The target is a bacterial cupin domain-containing protein: MSEQPLIDPSQENILSLANETQFAPNGIVSRTLFRTAAARVVLFGFAEGQELSEHTSTSQALIQILSGECDFSLAGTPHRLKAGDLLYMPPGLAHAVKATQPFSMLLTLFKPEGASRDNSRPTPAPLPAEDR

The starting antibody Fv, numbered sequentially along each chain, is: VH: QVQLQQSGPRLVRPSQTLSLTCAISGDSIDTEDNVWSWIRQSPSRGLEWLGRTEYVLIPTNDYAVSVKSRITVNPDTSRNQFTLQLNSVTPEDTALYYCARDRFLSDFFDIWGQGTLVTVSS VL: QSALTQPASVSGSPGQSITISCTGTSSVPVSLDYVSWYQQHPDKAPKVLLYEVNKRASGVSSRFSGSKSGNTASLTISGLQAEDQADYHCSSVDEYGNFVFGGGTKLTVL

This is the structural model for those sequences.
């Protein structure tokens, strides 16, 4: 994976998410559709049995399941999701995912309104933009 | 304190692969919002961003158009480092190579490695 | 052929103010809202001075300030000191979030 985002932001774009989704044997394929300073939109194809261990993010996330089926654990509680489901995750929510069959999803990440760019929260400060 | 320590060979023959490593201390490569880049500097082109890796659930990479057919950036969580591989090098790839960190919303490089001068010649 | 144009050199005497410009070219759309500035002394890595046009990096003197107008961002160094002699680079992002750098400006302190 290693190409420019699929959307050219200088003009209107129409994409088939089904046609753009890629799968790899025993792997996860991601393709960036759109990346700016404020947001990322990424298309994923998971092979059956692939999983991501529990983690958190400082971004808000919207996940649309486009095809197939998966288990999402949210704060330790499992949820079965299938094509057509939408999941919203607030910042800091612990989550994990496991493909119960090959599945695809669209992930939209964006920062909470009012988030500091200089990262001046209680974690260490960067030099004009850091801390955690 | 976050530090980036570079390593790799300083002389590479034309047509071979340039490989450099950037080891991270004081931070984790897979921390959300961290973006890890390679940048090079030469007298004729100045500073030139080559590509990045960041974790959006899994490693997600972006590469400059000028090198995208030849470049790979690989994160390694077990060693807390990331690598640059640039294939099929020519003398025009002779440059001082830096690794650097930026943050998702910041869009500037706050931490830089020490630099590695790589010469591509026979 | 950078998407950002800087003068090749500027000079000033101790105590004076100098300004370094960074102008977007029309060939590659670049957001000047995200301009950052780096100072680089000989044989050293660049060090960030400013980000988002006018926000100072931690520990950076208030002698360094930034602004933008139209398609040009500017770094101003007031109270020029001998240690300010260095190369200065501007940077921003294109519409794909990829970084671009200006060609750099050599500042000579007389």
């Amino acid at each position: 994976m290693s190409e420019q985002p699929l959307i050219d932001p200088s003009q209107e774009n129409i994409l088939s998410l089904a046609n753009e989704t890629q799968f790899a044997p025993n792997g996860i394929v991601s393709r960036t559709l759109f990346r700016t300073a404020a947001a990322r939109v990424v298309l994923f194809g998971f092979a059956e049995g692939q999983e991501l261990s529990e983690h958190t993010s400082t971004s808000q996330a919207l996940i649309q399941i486009l095809s197939g089926e998966c288990d999402f654990s949210l704060a330790g509680t499992p949820h079965r999701l299938k094509a057509g489901d939408l999941l919203y995750m607030p910042p800091g929510l612990a989550h994990a995912v496991k493909a119960t069959q090959p599945f695809s999803m669209l992930l939209t990440l964006f920062k909470p309104e009012g988030a500091s760019r200089d990262n001046s929260r209680p974690t260490p400060a960067p030099l004009p933009a850091e801390d955690r | 304190q976050v530090q980036l320590q570079q390593s790799g060979p300083r002389l590479v023959r034309p047509s071979q692969t340039l490989s450099l490593t950037c080891a991270i201390s004081g931070d984790s490569i897979d921390t959300e919002d961290n973006v890890w880049s390679w940048i090079r500097q030469s007298p004729s082109r100045g500073l030139e961003w080559l590509g990045r890796t960041e974790y959006v659930l899994i490693p997600t990479n972006d590469y400059a158009v000028s090198v995208k057919s030849r470049i790979t950036v690989n994160p390694d969580t077990s060693r807390n480092q990331f690598t640059l591989q640039l294939n099929s090098v020519t003398p025009e790839d002779t440059a001082l190579y830096y690794c650097a960190r930026d943050r998702f919303l910041s869009d500037f490089f706050d931490i830089w490695g020490q630099g590695t001068l790589v010469t591509v010649s026979s | 052929q950078s998407a950002l144009t800087q003068p090749a050199s500027v000079s000033g005497s101790p105590g004076q103010s100098i300004t370094i410009s960074c102008t977007g070219t029309s060939s590659v759309p670049v957001s000047l809202d995200y301009v950052s500035w780096y100072q680089q002394h000989p044989d050293k890595a660049p060090k960030v001075l400013l980000y988002e046009v006018n926000k100072r990096a931690s520990g950076v003197s208030s002698r360094f300030s930034g602004s933008k107008s139209g398609n040009t961002a500017s770094l101003t160094i007031s109270g020029l000191q001998a240690e300010d002699q260095a190369d200065y680079h501007c940077s921003s992002v294109d519409e794909y979030g990829n970084f671009v750098f200006g060609g750099g400006t050599k500042l000579t302190v007389l």

All structures and binding effects described here are computed predictions rather than measurements.

There is reason to expect that F to E at heavy-chain position 108 makes binding neither stronger nor weaker. Neither side chain in this CDR-H3 position steadily engages the target. The pose shifts, and light-chain E52 loses its salt bridge to target R117 at little apparent cost. The starting design remains the incumbent.

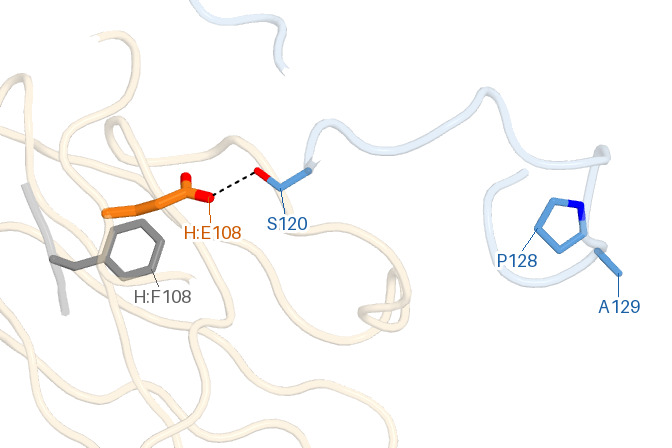
Heavy-chain F108 (gray) changed to E (orange), with target S120, P128 and A129 (blue). In every panel, a dashed line is a polar contact in that particular model; the text goes by what most predictions agree on, which may be fewer bonds.

For the mutant with F to E at heavy-chain position 104, we'd expect weaker binding than the incumbent's. In CDR-H3, F104 rests against target R40; the mutant cannot be placed reliably and is dropped. An aromatic face may suit this site better than an opposite charge.

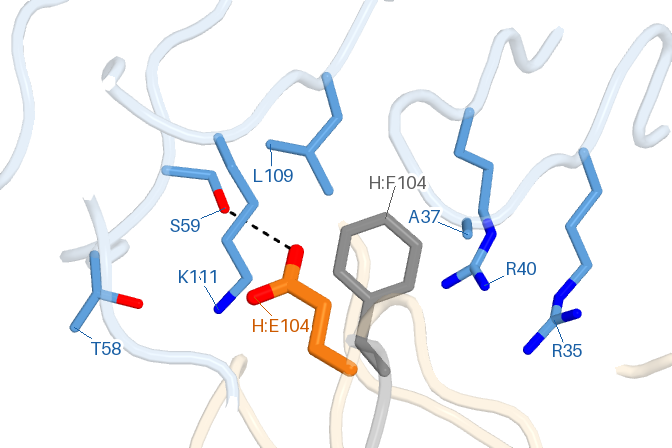
Heavy-chain F104 changed to E, with target R40, L109 and K111.

The mutant with V to E at heavy-chain position 56 and L to H at 57 is predicted to lose much affinity and is discarded. In CDR-H2, V56 contacts target R40 and V42, while L57 lies against target F44, L52 and L107. No dependable pose emerges. Polar groups probably suit this largely hydrophobic patch poorly, though the mutations' effects cannot be separated.

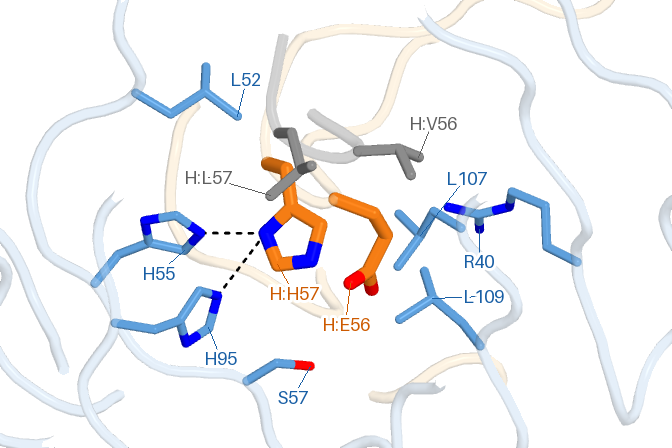
Heavy-chain V56 changed to E and L57 to H, with target R40, L52 and L107.

The mutant with E to V at heavy-chain position 32 and I to F at 58 will presumably, by prediction, bind far more weakly than the incumbent, which stays. E32 in CDR-H1 touches target S57, and I58 in CDR-H2 sits among target I28, S30, F44 and L52. The mutant's placement is uncertain; crowding by the ring, loss of the acid, or both could be responsible.

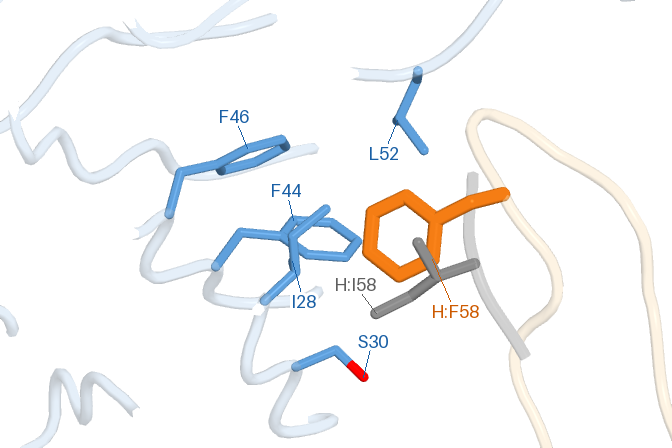
Heavy-chain I58 changed to F, with target I28, S30, F44 and L52.

With R to W at heavy-chain position 101 and Y to F at light-chain position 96, there is reason to expect unchanged binding. In a shifted pose, heavy-chain W101 meets target R121 and P122, and heavy-chain D110 pairs with that arginine. Light-chain F96 retains contact with target P5 and P9 but, lacking a hydroxyl, loses the hydrogen bond to target D8. Gains and losses may cancel, and neither mutation is kept.

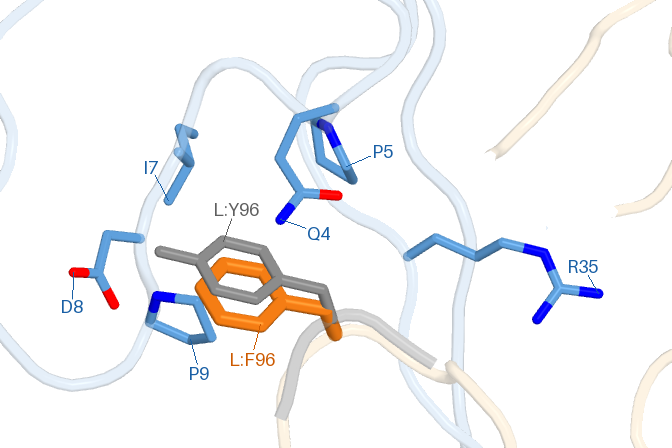
Light-chain Y96 changed to F, with target P5, D8 and P9.

For the mutant with E to L at light-chain position 95 and G to A at 97, we'd expect stronger binding than the incumbent's. In CDR-L3, leucine removes a negative charge near target D8, preserves contact with target P9 and reaches target S10. Alanine rests on target T36, whereas glycine only grazes target R35. Reduced repulsion and added packing may each contribute, and both mutations are carried forward.

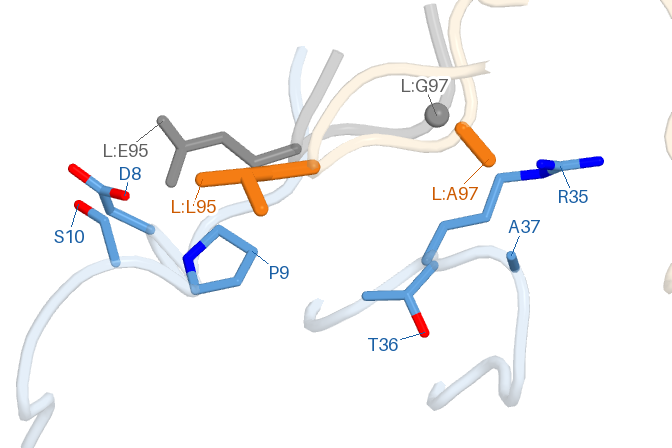
Light-chain E95 changed to L and G97 to A, with target D8, P9, S10 and T36.

The mutant with E to N at heavy-chain position 32 is predicted to lose affinity and is set aside. Both residues hydrogen-bond to target H55 and touch target S57. The shorter asparagine adds a bond to the target T56 backbone but no longer packs against the histidine. Glutamate's reach or charge may matter more than the extra bond.

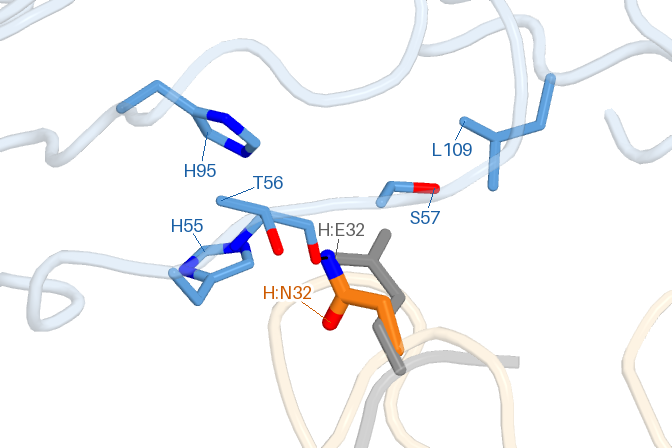
Heavy-chain E32 changed to N, with target H55, T56 and S57.

The mutant with R to Y at heavy-chain position 52 will presumably show far weaker modelled binding than the incumbent, which stands. R52 in CDR-H2 lies against target R35 despite their like charges. Tyrosine removes that charge but yields no trustworthy pose, perhaps because its rigid ring does not fit.

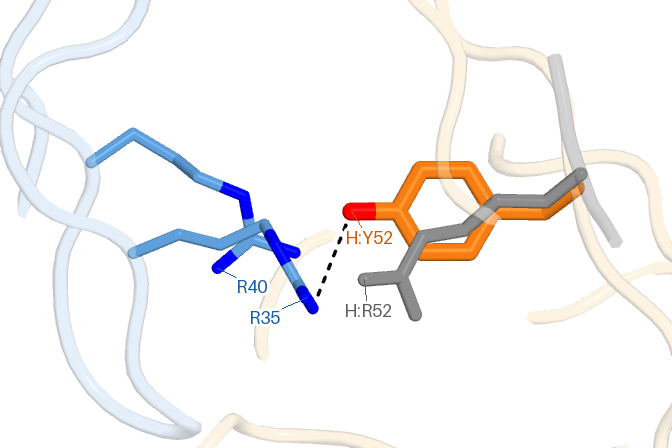
Heavy-chain R52 changed to Y, with target R35 and R40.

There is reason to expect that L to F at heavy-chain position 105 strengthens binding. In CDR-H3, leucine contacts target A38, F110 and K111; phenylalanine also reaches target A37, A39 and L109. Fuller coverage of this mostly nonpolar surface seems to outweigh a lost backbone hydrogen bond to target R117. This mutant becomes the incumbent.

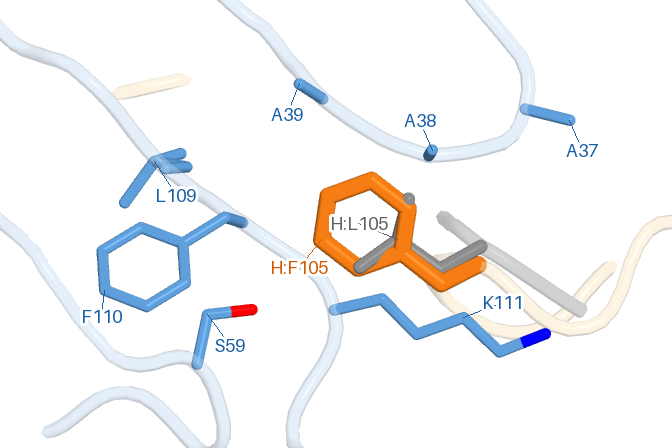
Heavy-chain L105 changed to F, with target A37, A38, A39, L109, F110 and K111.

For the mutant with S to W at heavy-chain position 28 and D to Q at 33, we'd expect binding on par with the incumbent's. In CDR-H1, tryptophan lies along target R121 to P124, where serine has no lasting contact, but glutamine forfeits aspartate's hydrogen bonding to target T58. The effects may offset each other, and neither mutation is adopted.

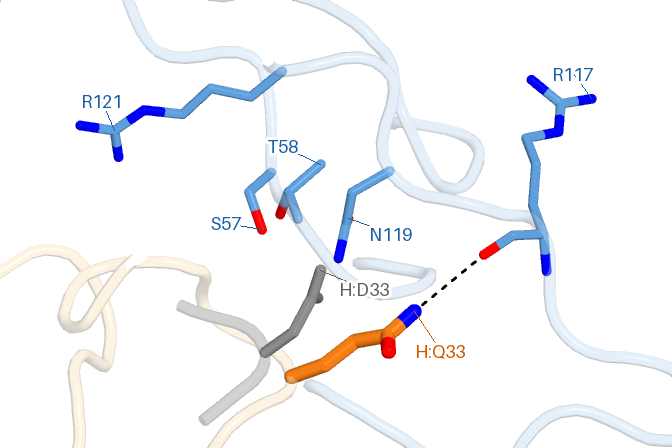
Heavy-chain D33 changed to Q, with target S57, T58 and R117.

The mutant with R to S at heavy-chain position 52 is predicted to keep the incumbent's affinity and is not retained. Serine gives up both contact with and repulsion from target R35, which heavy-chain D62 and the light-chain Y96 backbone now engage. Arginine thus appears dispensable, suggesting that tyrosine's penalty stems from its shape.

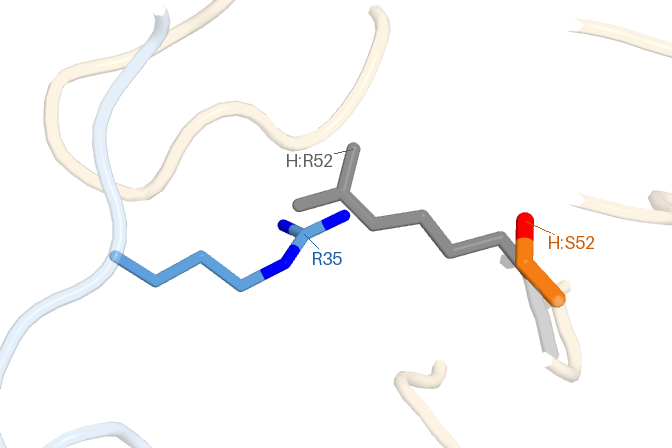
Heavy-chain R52 changed to S, with target R35.

The mutant with T to E at heavy-chain position 31 and T to W at 60 is expected to bind far more weakly than the incumbent and is rejected. Position 31 has no stable contact before or after. W60 presses against target S30, R31 and T32, a stretch threonine merely brushes, while heavy-chain R52 and I58 lose packing with target R35 and I28, respectively. Tryptophan may displace CDR-H2, but neither mutation is tested alone.

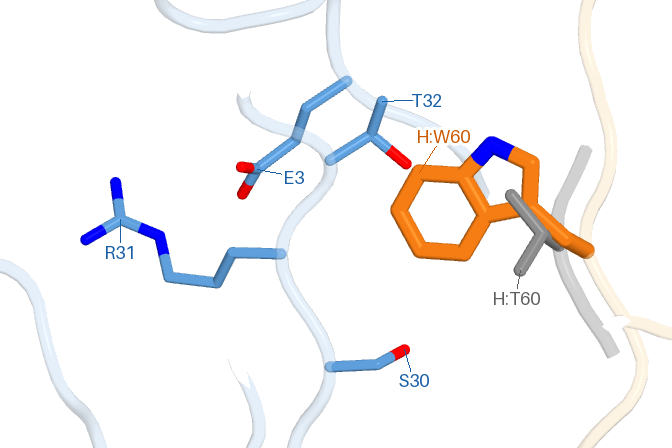
Heavy-chain T60 changed to W, with target S30, R31 and T32.

There is reason to expect that D to A at heavy-chain position 110 makes binding stronger. This CDR-H3 aspartate has no consistent target partner, whereas alanine contacts target N119. A small neutral group may let that target loop settle closer, although contacts also change elsewhere. The mutation joins the incumbent.

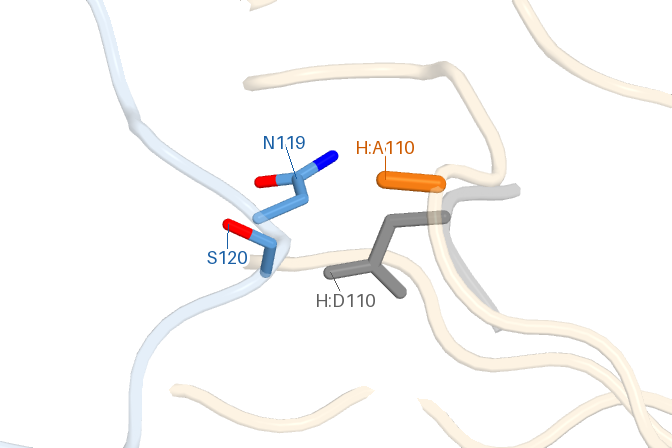
Heavy-chain D110 changed to A, with target N119 and S120.

For the mutant with G to L at heavy-chain position 26 and K to P at light-chain position 55, we'd expect binding comparable to the incumbent's. Leucine, like glycine, only skims target P122, and proline loses lysine's marginal contact with target S116. Both sites seem peripheral, and the incumbent stays.

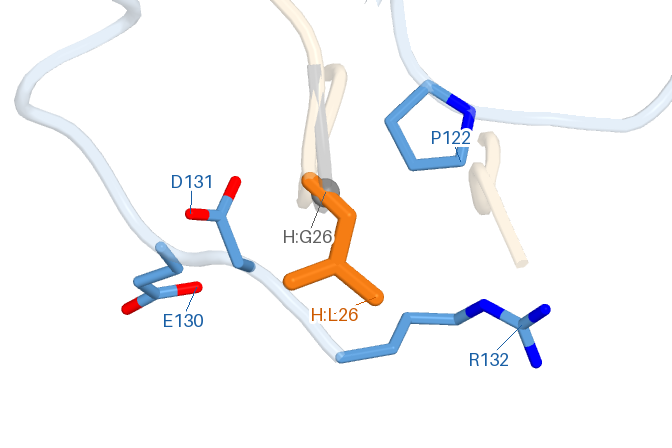
Heavy-chain G26 changed to L, with target P122, E130, D131 and R132.

The mutant with S to T at heavy-chain position 106 is predicted to match the incumbent's affinity and is not taken forward. Either CDR-H3 residue touches target R117 and hydrogen-bonds to target N119, so the extra methyl apparently adds little.

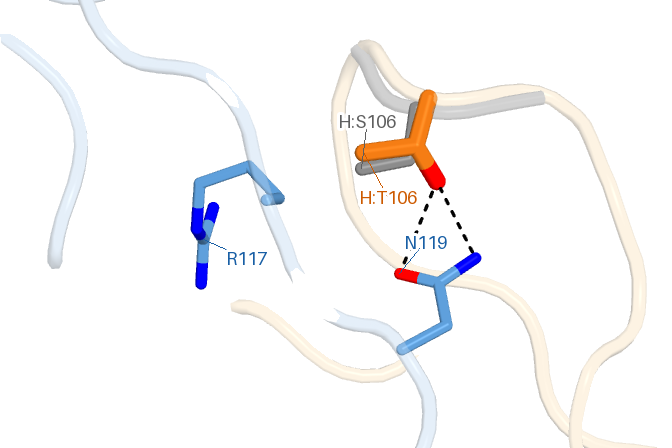
Heavy-chain S106 changed to T, with target R117 and N119.

The best design carries light-chain L95 and A97 with heavy-chain F105 and A110, and is predicted to bind far more strongly than the start, through a confidently modelled interface.

Its sequence is: VH: QVQLQQSGPRLVRPSQTLSLTCAISGDSIDTEDNVWSWIRQSPSRGLEWLGRTEYVLIPTNDYAVSVKSRITVNPDTSRNQFTLQLNSVTPEDTALYYCARDRFFSDFFAIWGQGTLVTVSS VL: QSALTQPASVSGSPGQSITISCTGTSSVPVSLDYVSWYQQHPDKAPKVLLYEVNKRASGVSSRFSGSKSGNTASLTISGLQAEDQADYHCSSVDLYANFVFGGGTKLTVL

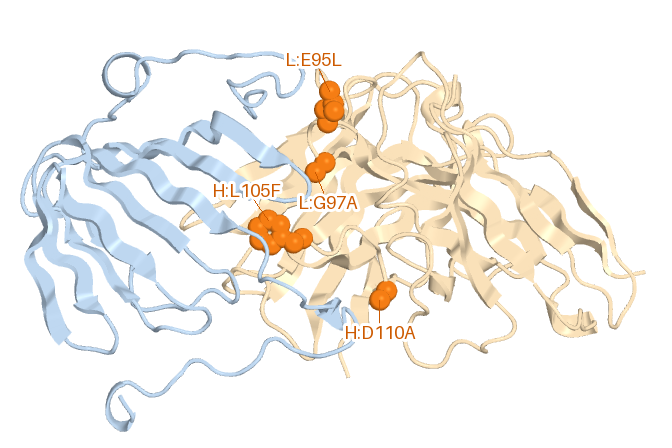
The final complex, with the target pale blue, the binder pale orange and side chains differing from the start as orange spheres.

Against this target, the predictions favor aromatic heavy-chain residues at 104, beside target R40, and at 105, against target A38, A39 and L109 to K111, with a small neutral residue at heavy-chain 110 near target N119. They favor keeping heavy-chain E32 by target H55 and, on evidence from paired mutations, aliphatic residues at heavy-chain 56 to 58 around target V42 and F44. Nonpolar light-chain residues at 95 and 97 are favored together, replacing an acid near target D8. Heavy-chain E54 forms salt bridges with target R35 and R40, though its contribution is untested.

The predictions disfavor glutamate at heavy-chain 104, tyrosine at heavy-chain 52 and, less certainly, polar residues at heavy-chain 56 and 57 or large rings at heavy-chain 58 and 60. Extra contacts bring no dependable predicted gain when established hydrogen bonds or CDR-H2 packing are lost in exchange.